Client: How can a minibinder grip a site that mixes exposed backbone, charged side chains and aromatic rings? The polar groups need partners to replace the water they lose, while the rings need cover. My target is a SET domain-containing protein from Mucoromycotina.

Target sequence: MAHYRNIKTGSPPSGWTPEVKYIENVVWSSTVPKEVRDLYEPKRGAQETRTINFLKEHVNLTGTYPANKEQRRNIKIKKLTDKSHPCCGAYGLFAAQNLQPRQLVLDYLGIIEYKTYDLASDYVLRLGADVSIDAAYYGNEARFCNDFRGVSAGPNVCFQNYMDSQTKHIRIGIFVLGNRKIKKGEELLVTYGKAFWSNRGIDMSHQNHSNQQ

Starting binder: RERRELPPSDDENEMGPGRRARRMFENMAATLPGDDGRRLRALAEPLPDDDPRYARAFDALVSPPRPRRLSEVAAALLGTSDLAEARRRLAAAR

Structure prediction before any mutation:
């Protein structure tokens, strides 16, 4: 008896929020020029033509990793009910199994937009100098990864821009920090970027060294 | 919807808004004993939902070293380095 897994149709995990449509891959806004998208998602079999400057400076690429279609097994979302948690009433992102140092845990999915971003969104990450990923209305579990402050002594994961070793597509993923191991049941916690703290009137040079690599 | 150009490229890849910081601050203020949370929220009442002072106040409230003095949290909400004035304003808040 054949069993067909329905993992590609955008079926959300149990307890998913109705305000956000669950997606299984990034969605490119029609505002993004084709030639720009081709730099981030080259066609299968294409020769590598992207410059070192594009990859290192424009994208801030941190490495090349195999994207794993089993990523959802790494994590689980939970509604936060502990009133001592700064994000109580929202969701958190938790390890569903033990996670190893530097492991790619989960891709950050959303709508890719060109040149501008929605000021009302809490869920924008920079993919490159000219494009961002916005998970405000379309996204996956990665959008629920919270900042460590008020929860833990420090972060255990970071967001990194990386290249998928098979497709050569540029993506953002959640990675375990190199000095950390994460046990099943632990919350995944990042450091929000310096822009969150410094551009909003806080100098975090002594407290918050950006580790979003 | 209001939109802004992506800033020049740097080593930061997040552009979080101030509304998340407001929720974080309000949640932590609500855990304070007595009138302390209410007084801090009263000082924050004039602030727009996305005001950068929410992130400053949250950081002052939860970041080490602990325990934090509430006058430092109040100073962050008021946008001042004058702790004596912040303490006075906090004590007077309703």
């Amino acid at each position: 008896m054949a069993h067909y897994r329905n993992i590609k149709t955008g079926s959300p995990p149990s307890g998913w929020t109705p305000e956000v449509k669950y997606i299984e891959n990034v969605v490119w806004s029609s505002t993004v020029p084709k030639e720009v998208r081709d730099l981030y998602e080259p066609k299968r079999g294409a020769q590598e033509t992207r410059t070192i400057n594009f990859l290192k400076e424009h994208v801030n690429l941190t490495g090349t990793y195999p994207a794993n279609k089993e990523q959802r097994r790494n994590i689980k979302i939970k509604k936060l009910t502990d009133k001592s948690h700064p994000c109580c009433g929202a969701y958190g992102l938790f390890a569903a199994q033990n996670l190893q140092p530097r492991q790619l845990v989960l891709d950050y999915l959303g709508i890719i937009e060109y040149k501008t971003y929605d000021l009302a969104s809490d869920y924008v990450l920079r993919l490159g100098a000219d494009v961002s990923i916005d998970a405000a209305y379309y996204g996956n579990e990665a959008r629920f990864c919270n900042d460590f402050r008020g929860v833990s002594a420090g972060p255990n994961v970071c967001f990194q821009n990386y290249m998928d070793s098979q497709t050569k597509h540029i993506r953002i993923g959640i990675f375990v920090l190199g000095n950390r191991k994460i046990k099943k049941g632990e919350e995944l916690l990042v450091t929000y970027g310096k822009a969150f703290w410094s551009n909003r009137g806080i100098d975090m040079s002594h407290q918050n060294h950006s580790n979003q690599q | 919807r209001e939109r802004r150009e992506l800033p020049p490229s740097d080593d930061e890849n997040e552009m979080g808004p101030g509304r998340r910081a407001r929720r974080m601050f309000e949640n932590m203020a609500a855990t304070l004993p007595g009138d302390d949370g209410r007084r801090l929220r009263a000082l924050a009442e004039p602030l727009p939902d996305d005001d950068p002072r929410y992130a400053r106040a949250f950081d002052a409230l939860v970041s080490p070293p602990r325990p934090r003095r509430l006058s430092e949290v109040a100073a962050a909400l008021l946008g001042t380095s004058d702790l004596a004035e912040a303490r006075r304003r906090l004590a007077a808040a309703r």

Consultant: We can compare each candidate with the best design so far. All structures and binding effects here are computed, not measured in a laboratory.

Client: Take p.Glu2Tyr + p.Pro64Tyr. Binder Glu2 rests against target Leu119 and pairs with its backbone, while Pro64 grazes target Gln207.

Consultant: The pair is predicted to weaken binding greatly. No reliable binding arrangement emerges, so contacts cannot show which tyrosine is responsible.

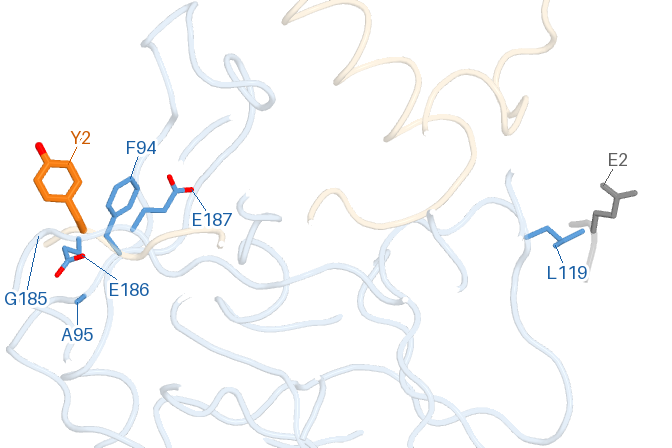
The p.Glu2Tyr variant overlaid on the earlier pose near target Phe94, Leu119 and Glu186, with the old side chain gray, the new one orange and target residues blue. These views use one predicted model apiece and draw its polar contacts as dashes; the description keeps to bonds found in a majority of the models.

Client: What about p.Asn27Val? In the binder's first helix, Asn27 touches target Pro86 and hydrogen-bonds to the backbone of Pro86 and Cys88.

Consultant: Predicted affinity is far lower, and the binder's placement becomes uncertain. Valine's side chain cannot form hydrogen bonds, which suggests that the amide anchors this target loop.

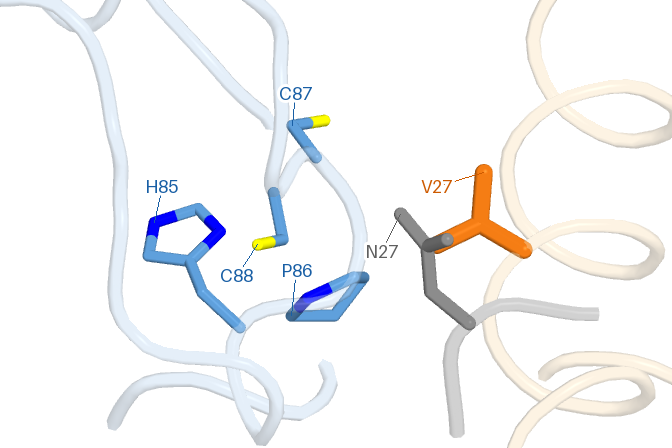
Replacement p.Asn27Val beside target His85, Pro86, Cys87 and Cys88.

Client: And p.Arg53Asp? Arg53, in the binder's third helix, has no lasting target contact.

Consultant: It is predicted to be neutral and is not kept. Aspartate also finds no steady partner, probably explaining why the charge reversal is tolerated.

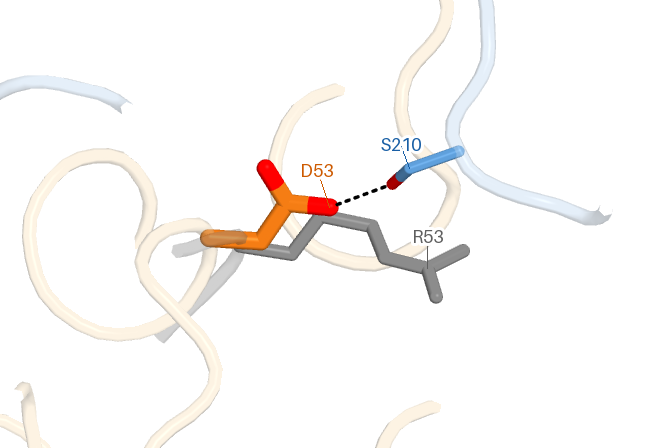
Replacement p.Arg53Asp with target Ser210.

Client: Consider p.Arg3Tyr + p.Met28Trp. Arg3, in the binder's strand, forms a salt bridge with target Glu113, hydrogen-bonds to Thr116 and touches Tyr117. Binder Met28 lies against target Ser84, His85 and Pro86.

Consultant: This candidate underperforms severely in silico, with no dependable pose. Tryptophan might crowd the target loop, but its effect cannot be separated from tyrosine's.

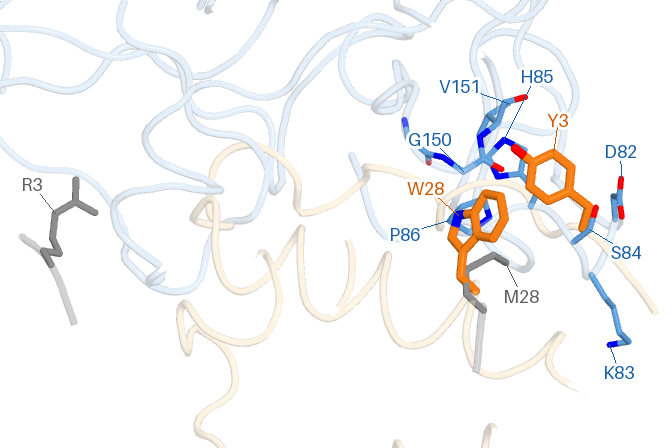
The p.Arg3Tyr + p.Met28Trp variant overlaid on the earlier pose, with target Ser84, His85, Pro86 and Arg149.

Client: What does p.Arg3His alone do to those links with target Glu113 and Thr116?

Consultant: Predicted affinity is about the same, so the starting design stays. Histidine loses the salt bridge and hydrogen bonds but sits against target Thr116, Tyr117 and Asp118. Arginine's polar contacts appear dispensable here.

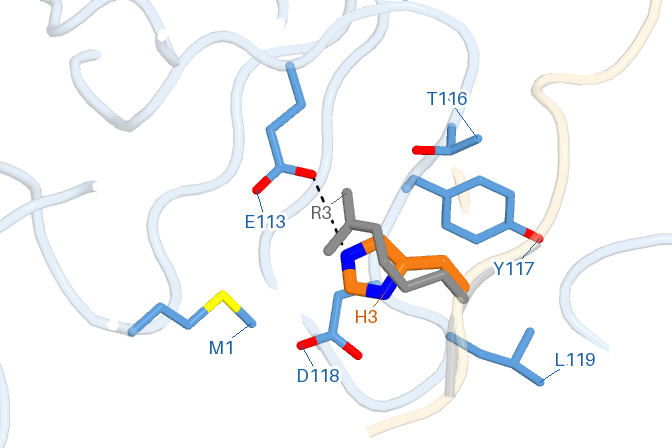
Replacement p.Arg3His among target Glu113, Thr116, Tyr117 and Asp118.

Client: Next is p.Glu2Ser + p.Phe58Ser. Binder Glu2 pairs with target Leu119, and Phe58, in the third helix, nestles against target Pro86, Arg149 and Trp197.

Consultant: Together they are predicted to be strongly deleterious, leaving no trustworthy arrangement. Losing the ring's broad nonpolar surface is a plausible cause, though either serine could contribute.

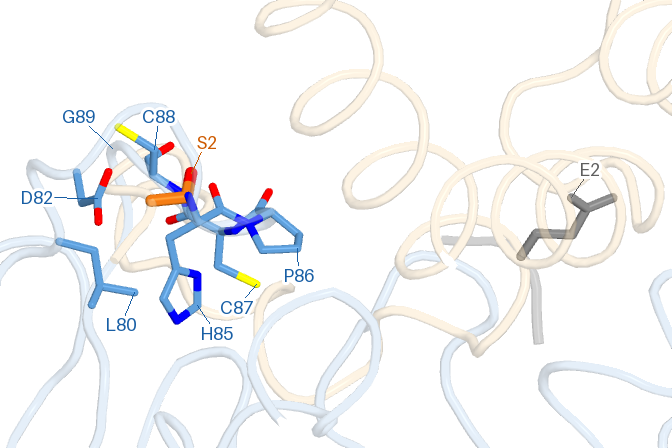
The p.Glu2Ser variant overlaid on the earlier pose, with target Asp82, His85 and Pro86.

Client: How does p.Pro17Ser fare? This binder loop proline contacts target Ser121 and Asp122.

Consultant: It is predicted to strengthen binding and becomes the best design so far. Serine only brushes target Asp122 and Phe196, but binder Met15 gains contact with target Val124, and the backbone of binder Arg20 bonds to target Asp122. Binder Arg1 loses its links to target Tyr137 and its salt bridge with Asp118. The benefit may come from the loop settling differently.

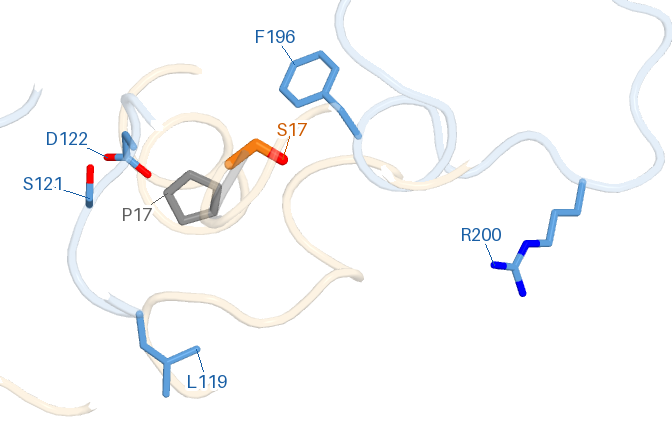
Replacement p.Pro17Ser near target Ser121, Asp122 and Phe196.

Client: On that background comes p.Glu12Pro + p.Gly16Leu + p.Arg41Leu. In the binder loop, Glu12 now skims target Arg126, and Gly16 skims target Leu119, Ser121 and Asp122. Arg41, in the binder's second helix, has no steady partner.

Consultant: This candidate outperforms the best design so far in silico, and all three replacements carry forward. Pro12 meets target Val59 and Asn60. Leu16 covers target Tyr117 and Val124 and pairs with the Val124 backbone, while Leu41 stays unengaged. Added nonpolar contact along the loop probably helps, although no replacement is isolated.

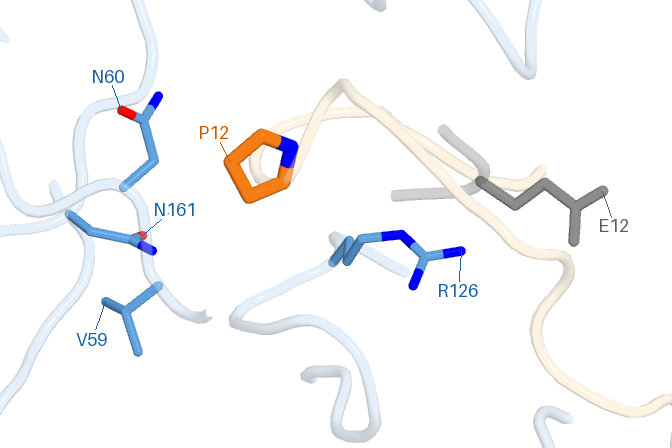
Replacement p.Glu12Pro, with the old binder overlaid on the new pose, near target Val59, Asn60 and Arg126.

Client: Then p.Ser17Pro + p.Glu72Asp? Binder Ser17 now hydrogen-bonds to target Asp122, and Glu72, in the binder's fourth helix, makes no stable contact.

Consultant: Predicted affinity is higher, making this the best design so far. The restored proline now meets target Ala195, Phe196 and Ile202, while binder Asp72 remains unengaged. Removing proline helped earlier, so its value probably depends on the surrounding loop, which has since changed. A contribution from Asp72 cannot be excluded.

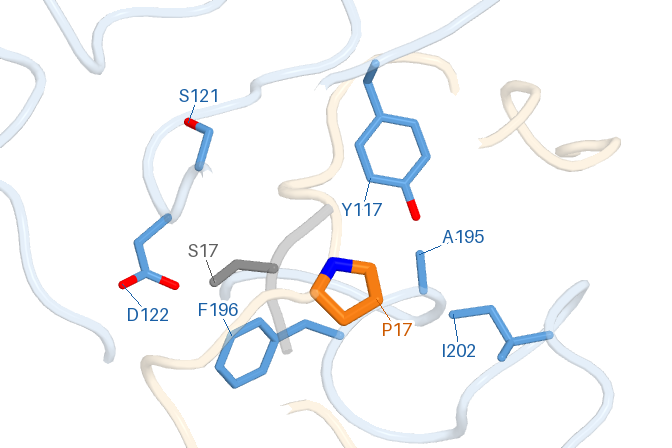
Replacement p.Ser17Pro with target Asp122, Ala195, Phe196 and Ile202.

Client: What of p.Glu5Phe + p.Pro7Gln + p.Phe58Asp? Binder Glu5 grazes target Lys115 through Tyr117. Binder Pro7 touches target Gly201 and bonds through its backbone to Arg126, and binder Phe58 still meets target Pro86, Arg149 and Trp197.

Consultant: The combination is predicted to weaken binding sharply, and no credible pose remains. Aspartate would be a poor substitute for the ring's nonpolar packing, even beside an arginine, but the other replacements may share the blame.

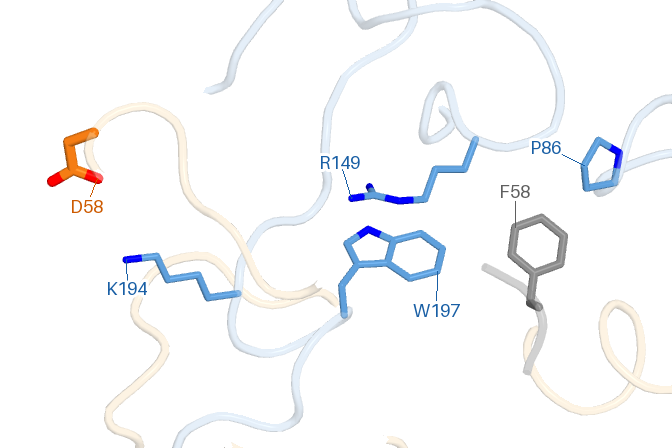
The p.Phe58Asp variant overlaid on the earlier pose, with target Pro86, Arg149 and Trp197.

Client: And p.Asn13Leu + p.Asp51Gln? Binder Asn13 hydrogen-bonds to target Asn60 and Asn161 and touches Phe159. Binder Asp51 just reaches target Met204.

Consultant: It underperforms by a wide margin in silico. Leu13 contacts target Gln160, Asn161 and Ile172 without those hydrogen bonds, and binder Gln51 has no steady partner. The target's amides may need a polar neighbor, though the pair leaves that unproven.

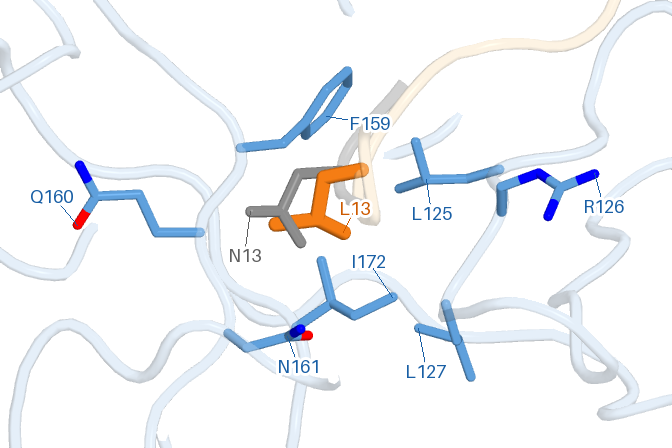
Replacement p.Asn13Leu among target Phe159, Gln160, Asn161 and Ile172.

Client: Consider p.Arg20His + p.Met24Phe + p.Ala55Glu. Binder Arg20 hydrogen-bonds to target Asp122 and Tyr192 and leans on Phe196. Binder Met24 touches target Pro86, and binder Ala55 touches target Trp197.

Consultant: Predicted affinity is much lower, and the pose shifts. His20 loses the bond to target Tyr192 and the Phe196 contact. Phe24 meets target Cys87 and Tyr192, while Glu55 leaves target Trp197 and forms a salt bridge with Arg149. The new contacts apparently cannot offset the disturbed fit.

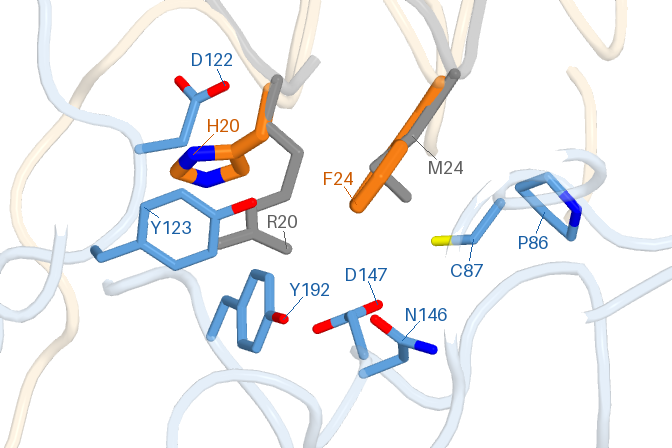
Replacements p.Arg20His + p.Met24Phe near target Pro86, Cys87, Asp122 and Tyr192.

Client: What happens with p.Phe58Ile alone, replacing the ring against target Pro86, Arg149 and Trp197?

Consultant: It is predicted to be deleterious. Of those partners, isoleucine keeps only Trp197. Hydrophobicity alone seems insufficient, as the flat ring spans a patch that the shorter, branched chain cannot.

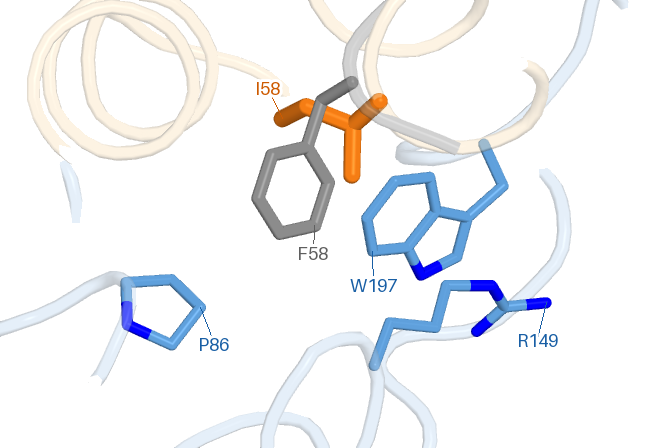
Replacement p.Phe58Ile beside target Pro86, Arg149 and Trp197.

Client: And p.Pro12Gln? Binder Pro12 sits against target Val59, Asn60, Arg126 and Gly128.

Consultant: That candidate underperforms in silico. Glutamine keeps target Gly128 and bonds to the Glu57 backbone but loses the other contacts. Proline's compact, rigid ring probably suits this spot better.

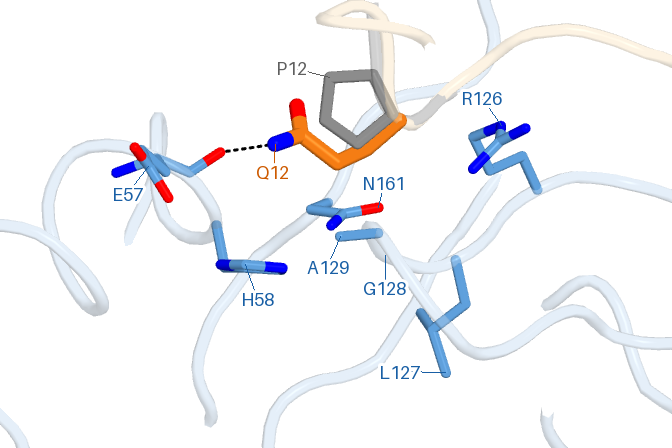
Replacement p.Pro12Gln near target Glu57, Arg126 and Gly128.

Client: How about p.Arg4Leu + p.Arg56Asn? Binder Arg4 pairs backbones with target Tyr117 and touches Leu119, while binder Arg56 hydrogen-bonds to target Asn199.

Consultant: The pair is predicted to be neutral and is not adopted. Leu4 preserves the strand contacts, presumably because backbone pairing needs no particular charge. Asn56 merely brushes target Met204, so the lost bond seems inessential.

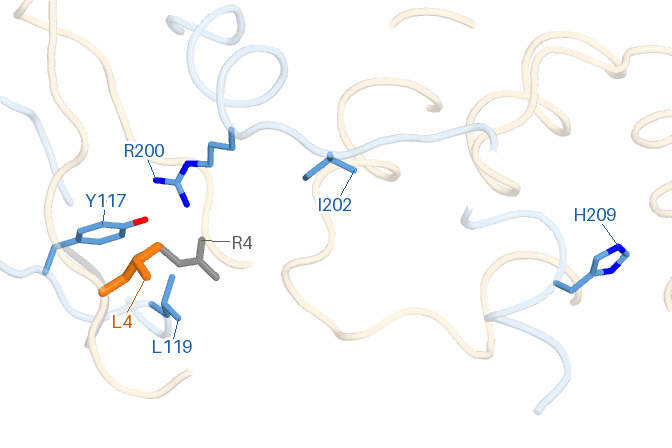
Replacement p.Arg4Leu with target Tyr117 and Leu119.

Client: Take p.Arg4His + p.Arg20Lys, changing that same strand position and the binder arginine against target Asp122, Tyr192 and Phe196.

Consultant: Predicted affinity is essentially unchanged, and neither is kept. His4 maintains the strand contacts. Lys20 retains those target partners, including the Tyr192 hydrogen bond, and adds a bond to Asn146. Another long, positive side chain can apparently fill arginine's role.

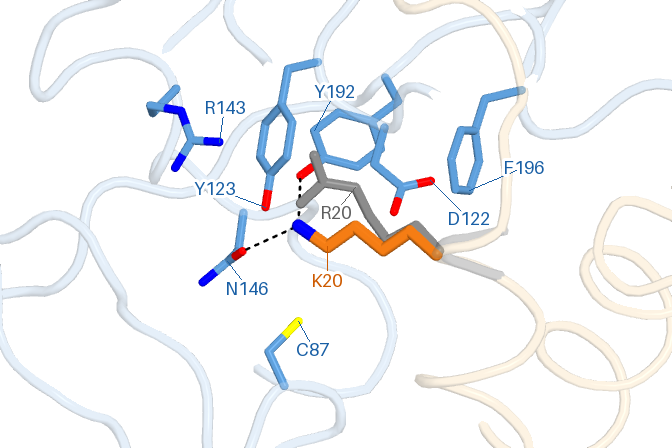
Replacement p.Arg20Lys among target Asp122, Asn146, Tyr192 and Phe196.

Client: What about p.Glu5His + p.Asp10Asn + p.Asn27His? Binder Glu5 only grazes the target around Thr116, binder Asp10 has no steady partner, and binder Asn27 bonds to the backbone of target Pro86 and Cys88.

Consultant: This set is predicted to weaken binding. His5 touches target Thr116, and Asn10 meets target Asn60 and bonds to the Glu57 backbone. His27 redirects its hydrogen bonds to the backbone of target Lys83 and His85. That geometry may be less suitable, but the contacts do not single out a cause.

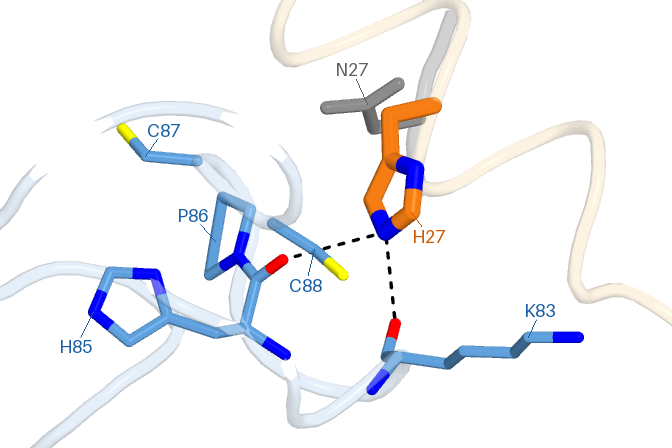
Replacement p.Asn27His beside target Lys83, His85, Pro86 and Cys88.

Client: Which design comes out best overall?

Consultant: The one carrying p.Glu12Pro + p.Gly16Leu + p.Arg41Leu + p.Glu72Asp, with proline restored at position 17. It far outperforms the start in silico, and its interface is predicted with confidence.

Final binder: RERRELPPSDDPNEMLPGRRARRMFENMAATLPGDDGRRLLALAEPLPDDDPRYARAFDALVSPPRPRRLSDVAAALLGTSDLAEARRRLAAAR

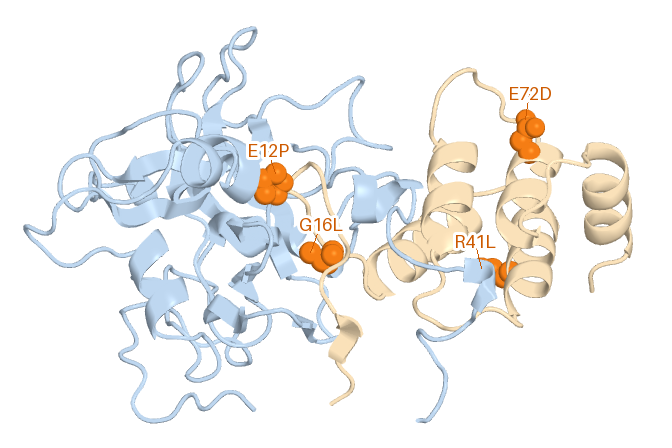
The whole final complex, with the target pale blue, the binder pale orange and side chains that differ from the start as orange spheres.

Client: So what does this target want from a binder?

Consultant: The predictions favor an extended segment whose backbone, at binder positions 2, 4 and 6, pairs with target Leu119, Tyr117 and Lys115, with some freedom of side chain at positions 3 and 4. In the following binder loop, they favor compact Pro12, a hydrogen-bonding amide at 13 and nonpolar Leu16 against target Tyr117 and Val124. Pro17 appears to suit that particular loop.

In the binder's helices, they favor a long, positive side chain at 20 reaching target Tyr192, asparagine at 27 for the backbone of target Pro86 and Cys88, and phenylalanine at 58 spanning target Pro86, Arg149 and Trp197. They argue against glutamine at 12, smaller side chains at 58, and swapping the amide for a hydrocarbon at 27 or, less certainly, at 13.